Biochemist: The target is the DUF2384 domain-containing protein from Colwellia: MEKKDISSNYHKLEKCCGEFFDEKEKIYFFPLIASWAGSDRQAVSWFQNEKIPALGGKTGLEICRNNQMNDFLHYIRQIEYGGFS

The starting minibinder is: SEEEEALARVVAQFEFFQFRIRTLLEEVRASPRASPELLRAAERLSRRYQRYWEEFERERDPALVPRYQRIFRALWREFQEIAARFQAQ

Structural biologist: All structures and effects here come from computation, not experiment.

Biochemist: Binder A12 sits against target Y75, Q78 and I79, while E15 touches P53 and hydrogen-bonds to Y75 and the A54 backbone. Would A12V with E15L be worth keeping?

Structural biologist: No, predicted binding declines sharply. The mutant has no reliable placement on the target. Leucine cannot make those hydrogen bonds, but either substitution could be responsible.

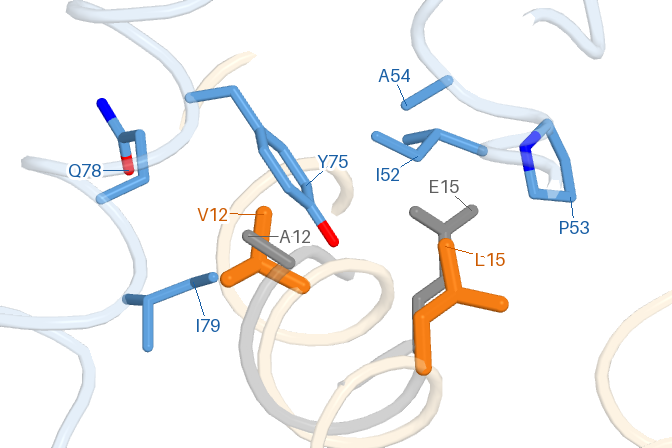
E15L and A12V near target P53, A54, Y75 and I79, with old side chains gray, new ones orange and target residues blue. Here and below, any dashes link polar atoms that lie close in one sampled model; the text follows the consensus of the predictions, so the two can differ.

Biochemist: What's the verdict on V10S with E15H? Binder V10, unlike E15, has no stable contact.

Structural biologist: Favorable: stronger predicted binding, so this becomes the working design. H15 rests against target P53, and S10 grazes G82. Binder R9 and Q13 find new backbone partners, while E5 loses its hydrogen bonds. A ring may suit the proline, though the credit cannot be divided.

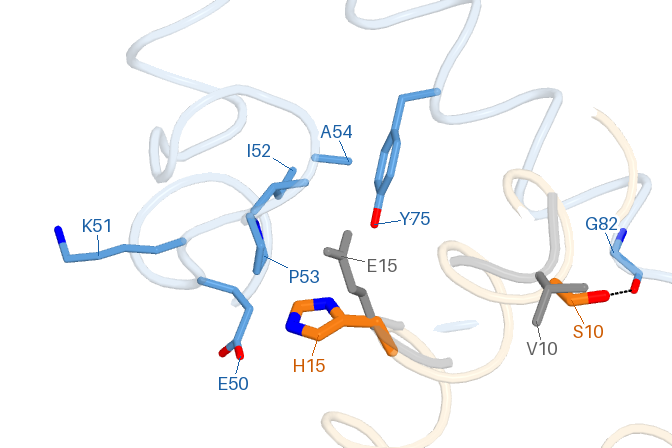
E15H and V10S with target P53, Y75 and G82.

Biochemist: Binder Q13 now hydrogen-bonds to the backbone of target I79 and F84, and R73 touches F84. What happens with Q13D and R73D?

Structural biologist: Predicted binding gets much weaker, and no convincing complex forms. Aspartate cannot donate hydrogen bonds to backbone carbonyls, which might repel it, but both positions change at once.

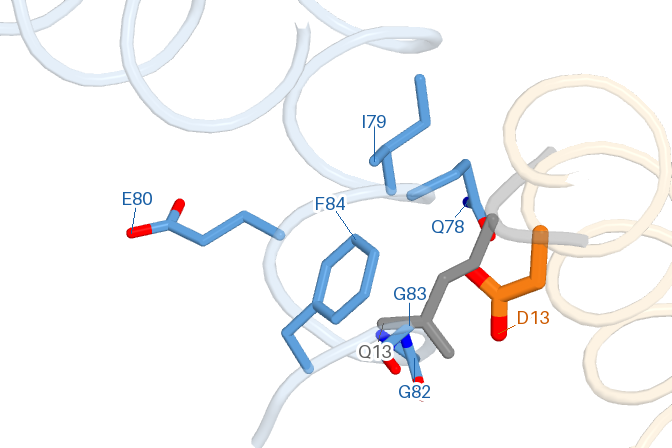
Q13D with target I79, G82 and F84.

Biochemist: Binder F14 touches target F84, and F16 lies among W36, A37, W46 and I79. Is binding impaired by F14L with F16L?

Structural biologist: Yes, severely, in the prediction. L14 still reaches F84, but L16 loses A37, and binder R9 loses its hydrogen bond to target Y81. Leucine may fill the hydrophobic pocket around position 16 poorly.

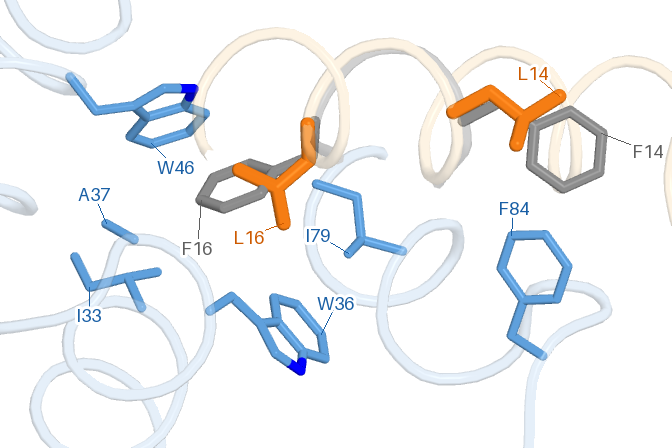
F16L and F14L with target W36, A37, W46 and F84.

Biochemist: Binder F19 contacts target A37, W46 and E50. Say whether F19W hurts or helps.

Structural biologist: It is predicted to help, and joins the working design. Tryptophan keeps those neighbors and adds target Q42. Its larger ring probably covers more surface, outweighing a lost hydrogen bond from binder Q13 to target F84.

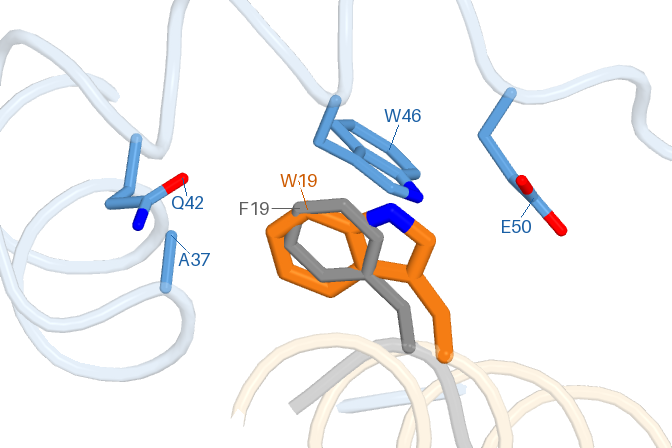
F19W with target A37, Q42, W46 and E50.

Biochemist: Binder R9 lies along target Q78 and Y81, hydrogen-bonding to the Y81 backbone. Would R9L hurt?

Structural biologist: Yes, it's predicted to hurt badly. Leucine retains only Q78. Binder S10 also loses a hydrogen bond to target G82, and A12 loses I79, suggesting that this end of the helix sits less snugly.

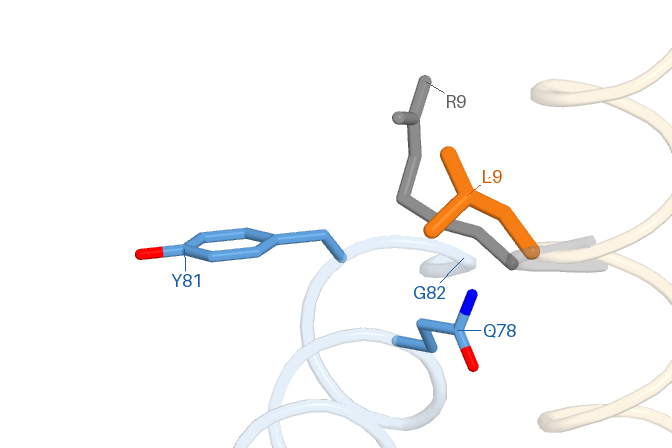
R9L with target Q78, Y81 and G82.

Biochemist: Binder R22 forms a salt bridge with target E50. Would R22L be worth adopting?

Structural biologist: No, predicted binding falls steeply. Leucine makes no lasting contact, so the charge pairing is probably important.

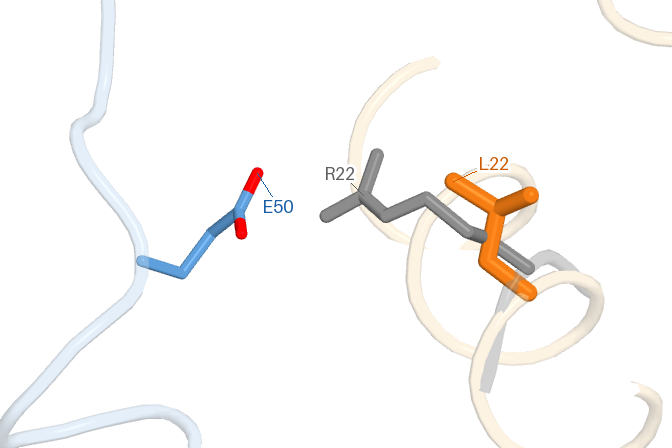
R22L with target E50.

Biochemist: What's the verdict on R9N with Q13S? Binder R9 still holds target Q78 and Y81, while Q13 touches I79, G82 and F84 and hydrogen-bonds to the I79 backbone.

Structural biologist: Favorable: predicted binding strengthens, and the working design takes both. N9 keeps Q78 and Y81, and S13 keeps I79 and G82. Backbone hydrogen bonds from positions 9, 10 and 13 disappear, so contacts don't explain the gain. Perhaps short polar side chains simply fit more easily here.

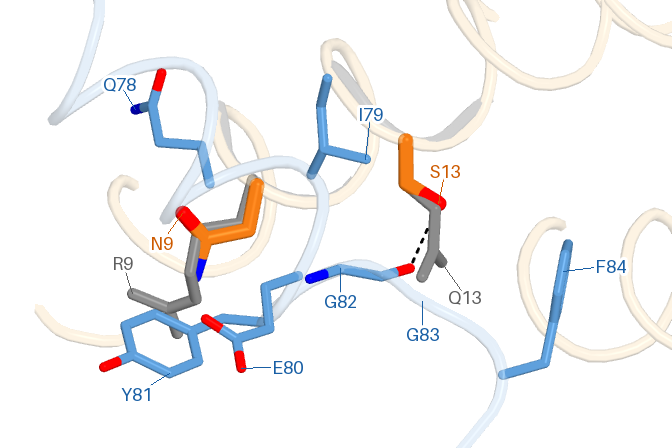
Q13S and R9N with target Q78, I79, Y81 and G82.

Biochemist: Binder A12 still faces target Y75, Q78 and I79, and R20 hydrogen-bonds to the backbone of W36 and A37. What happens with A12V and R20I?

Structural biologist: Predicted binding gets weaker. V12 keeps alanine's neighbors, but I20 only leans on W36. Binder F16 loses target A37, and H15 loses a contact with E50. New hydrogen bonds from N9 and S13 apparently don't compensate for arginine's, though valine may contribute to the decline.

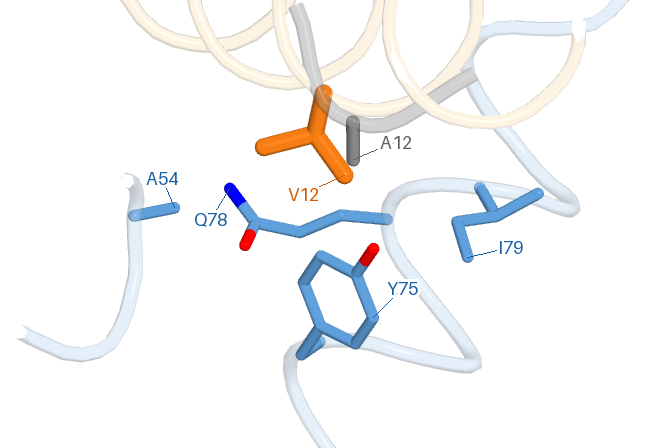
A12V with target Y75, Q78 and I79.

Biochemist: Neither binder R67 nor R73, both on the third helix, consistently touches the target now. Is binding impaired by R67Y with R73E?

Structural biologist: No, it's predicted to be preserved, and the working design stays as it is. Y67 makes no regular contact, while E73, F14 and Q69 meet target F84. Those peripheral contacts seem to add little.

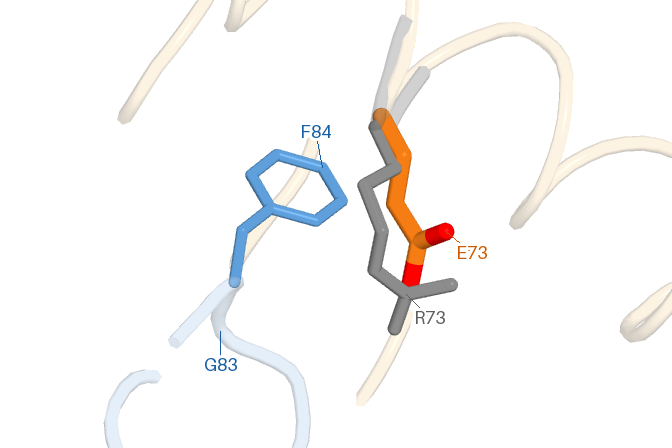
R73E with target G83 and F84.

Biochemist: Binder F16 occupies its hydrophobic pocket, and W19 spans target A37, Q42, W46 and E50. Say whether F16M with W19F hurts or helps.

Structural biologist: Neither, by prediction, so they aren't adopted. Flexible methionine keeps all of phenylalanine's partners, including A37. F19 trades target Q42 for S45, and binder T23 picks up Q42. That may offset hydrogen bonds lost from R20 and E27.

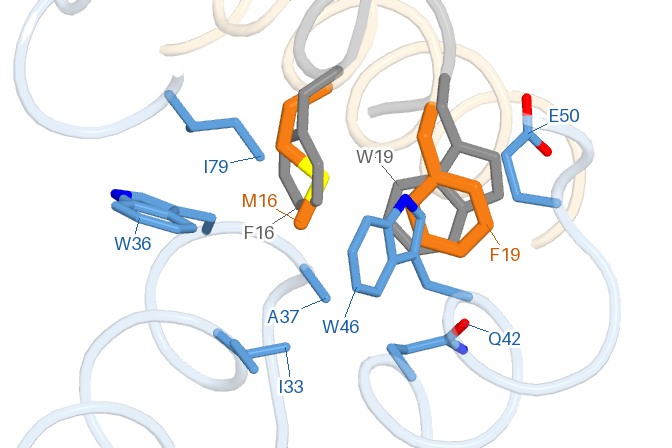
F16M and W19F with target W36, A37, Q42 and W46.

Biochemist: Binder R20 bonds to the target backbone at W36 and A37, and E27 hydrogen-bonds to Q42. Would R20A with E27R hurt?

Structural biologist: Yes, it's predicted to hurt. A20 only brushes W36, and R27 scarcely reaches Q42. The missing hydrogen bonds are a likely cause, but this pair doesn't show which matter.

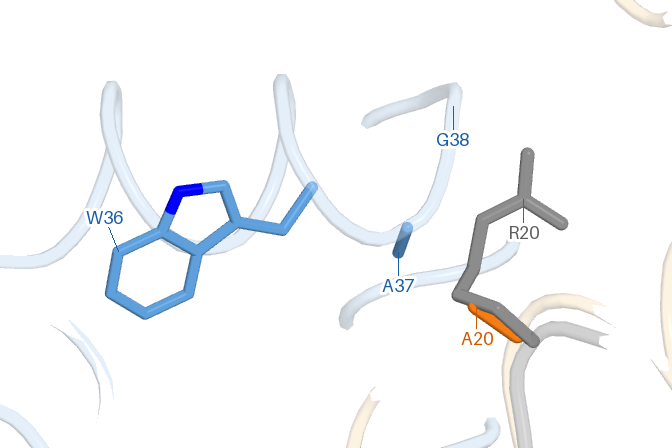
R20A with target W36, A37 and G38.

Biochemist: Binder S10 grazes target G82, and F16 contacts W36, A37, W46 and I79. Would S10N with F16H be worth keeping?

Structural biologist: No, predicted binding declines greatly. N10 remains marginal. H16 hydrogen-bonds to W46 but loses A37, as leucine did. A polar ring probably suits this greasy pocket poorly, although it isn't tested alone.

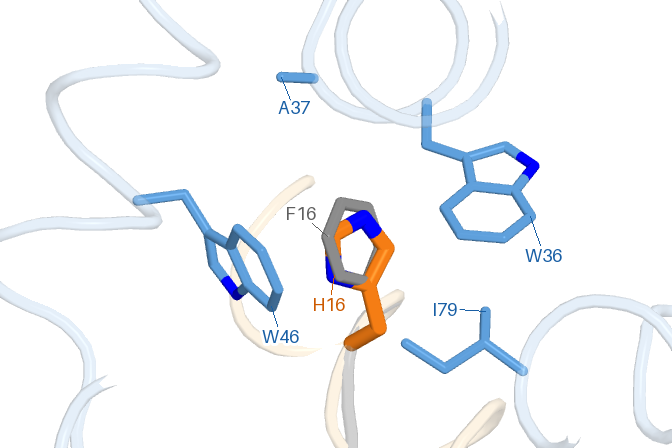
F16H with target W36, A37, W46 and I79.

Biochemist: What's the verdict on R73K, where the binder's arginine has no persistent partner?

Structural biologist: Indifferent: no real predicted change, so R73 stays. Lysine keeps the charge and likewise remains unengaged.

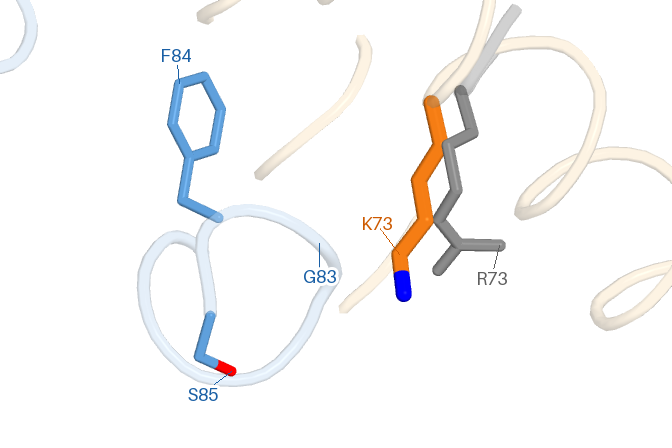
R73K with target G83, F84 and S85.

Biochemist: What happens if E27I replaces the binder glutamate that hydrogen-bonds to target Q42?

Structural biologist: Predicted binding is roughly unchanged, and E27 stays. Isoleucine only skims Q42, so that bond looks dispensable. This points toward R20 in the R20A and E27R mutant, though arginine at 27 could carry its own cost.

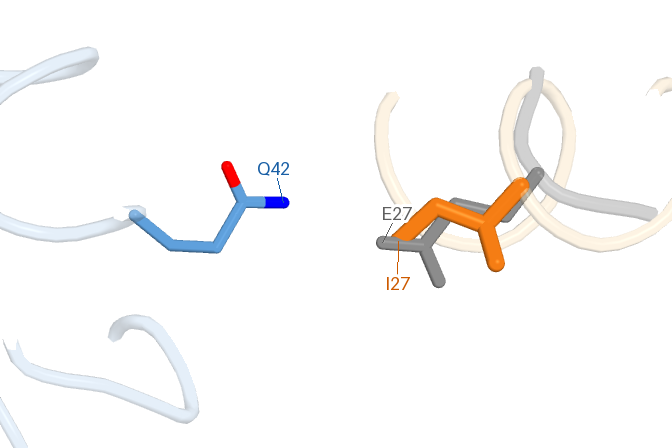
E27I with target Q42.

Biochemist: Binder R20 holds the backbone of target W36 and A37, and W76 rests against F84. Is binding impaired by R20D with W76F?

Structural biologist: Yes, heavily, in the model. F76 keeps F84, but D20 hardly reaches W36 or A37, and the binder shifts position. Backbone carbonyls there would plausibly favor arginine's donors over a carboxylate, though the smaller ring at 76 may also matter.

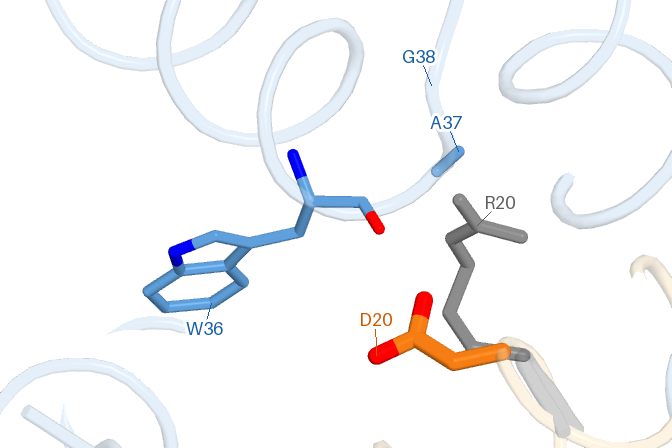
R20D with target W36, A37 and G38.

Biochemist: Binder H15 sits against target E50 and P53. Say whether H15Y hurts or helps.

Structural biologist: Neither, as predicted, so H15 remains. Tyrosine keeps P53 and hydrogen-bonds to E50 and the K51 backbone. Those bonds may merely replace ones to water, with either ring serving against the proline.

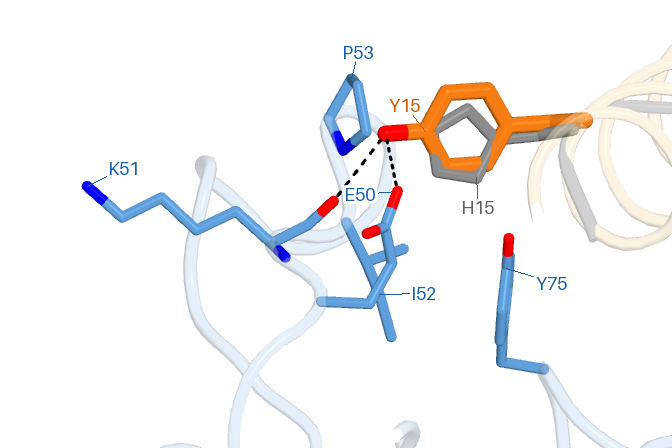
H15Y with target E50, K51 and P53.

Biochemist: Binder W19 covers target A37, Q42, W46 and E50, while F72 has no dependable contact. Would W19F with F72M hurt?

Structural biologist: No, the prediction shows no real effect, and neither is kept. F19 gives up Q42, but binder T23 meets it, M72 reaches target F84, and Q69 hydrogen-bonds to the G82 backbone. These gains may mask the loss of tryptophan.

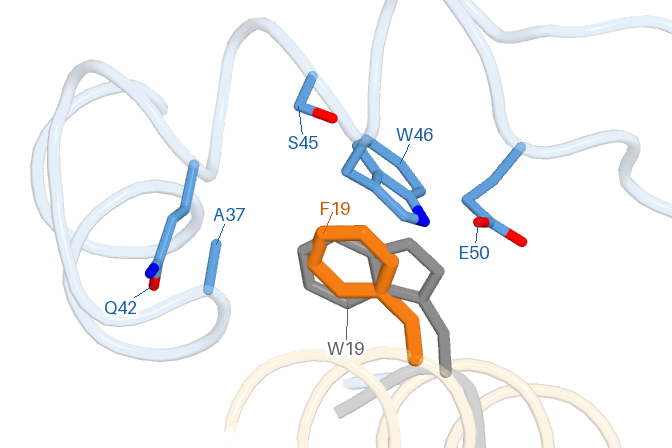
W19F with target A37, Q42, W46 and E50.

Biochemist: Would W19M alone, replacing that same binder tryptophan, be worth adopting?

Structural biologist: No, predicted binding drops markedly. Methionine keeps target A37 and W46 but loses Q42 and E50. Both aromatic residues reach E50, suggesting that this surface needs a broad ring.

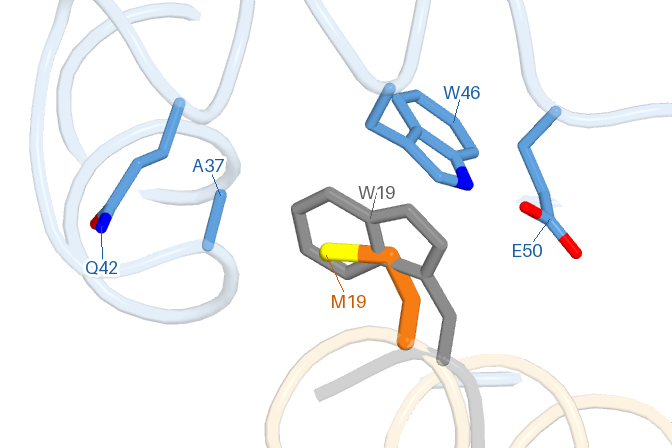
W19M with target A37, Q42, W46 and E50.

Biochemist: Which design comes out best?

Structural biologist: The one carrying R9N, V10S, Q13S, E15H and F19W. It has a confidently modelled interface and is predicted to bind far better than the start.

Its sequence is: SEEEEALANSVASFHFFQWRIRTLLEEVRASPRASPELLRAAERLSRRYQRYWEEFERERDPALVPRYQRIFRALWREFQEIAARFQAQ

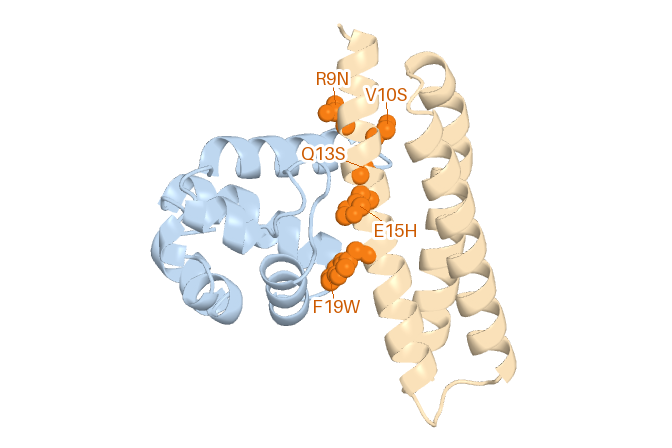
The final complex, with the target pale blue, the binder pale orange and side chains differing from the start as orange spheres.

Biochemist: What does this target want from a binder?

Structural biologist: The predictions favor an interface carried by the binder's first helix. Position 16 wants phenylalanine, or perhaps methionine, among target W36, A37, W46 and I79. Position 19 wants an aromatic ring, preferably tryptophan. Beside them, R20 bonds to the target backbone at W36 and A37, and R22 pairs with E50. Histidine or tyrosine at 15 suits target P53. Small residues, N9, A12 and S13, fit the target's stretch from Y75 to G82, while binder F17 and W76 meet F84. Binder positions 27, 67 and 73 appear tolerant.

The predictions disfavor leucine at 9 or 22 and methionine at 19. On evidence from paired substitutions only, they also argue against leucine or histidine at 16, aspartate at 13, valine at 12, leucine at 15 and giving up R20.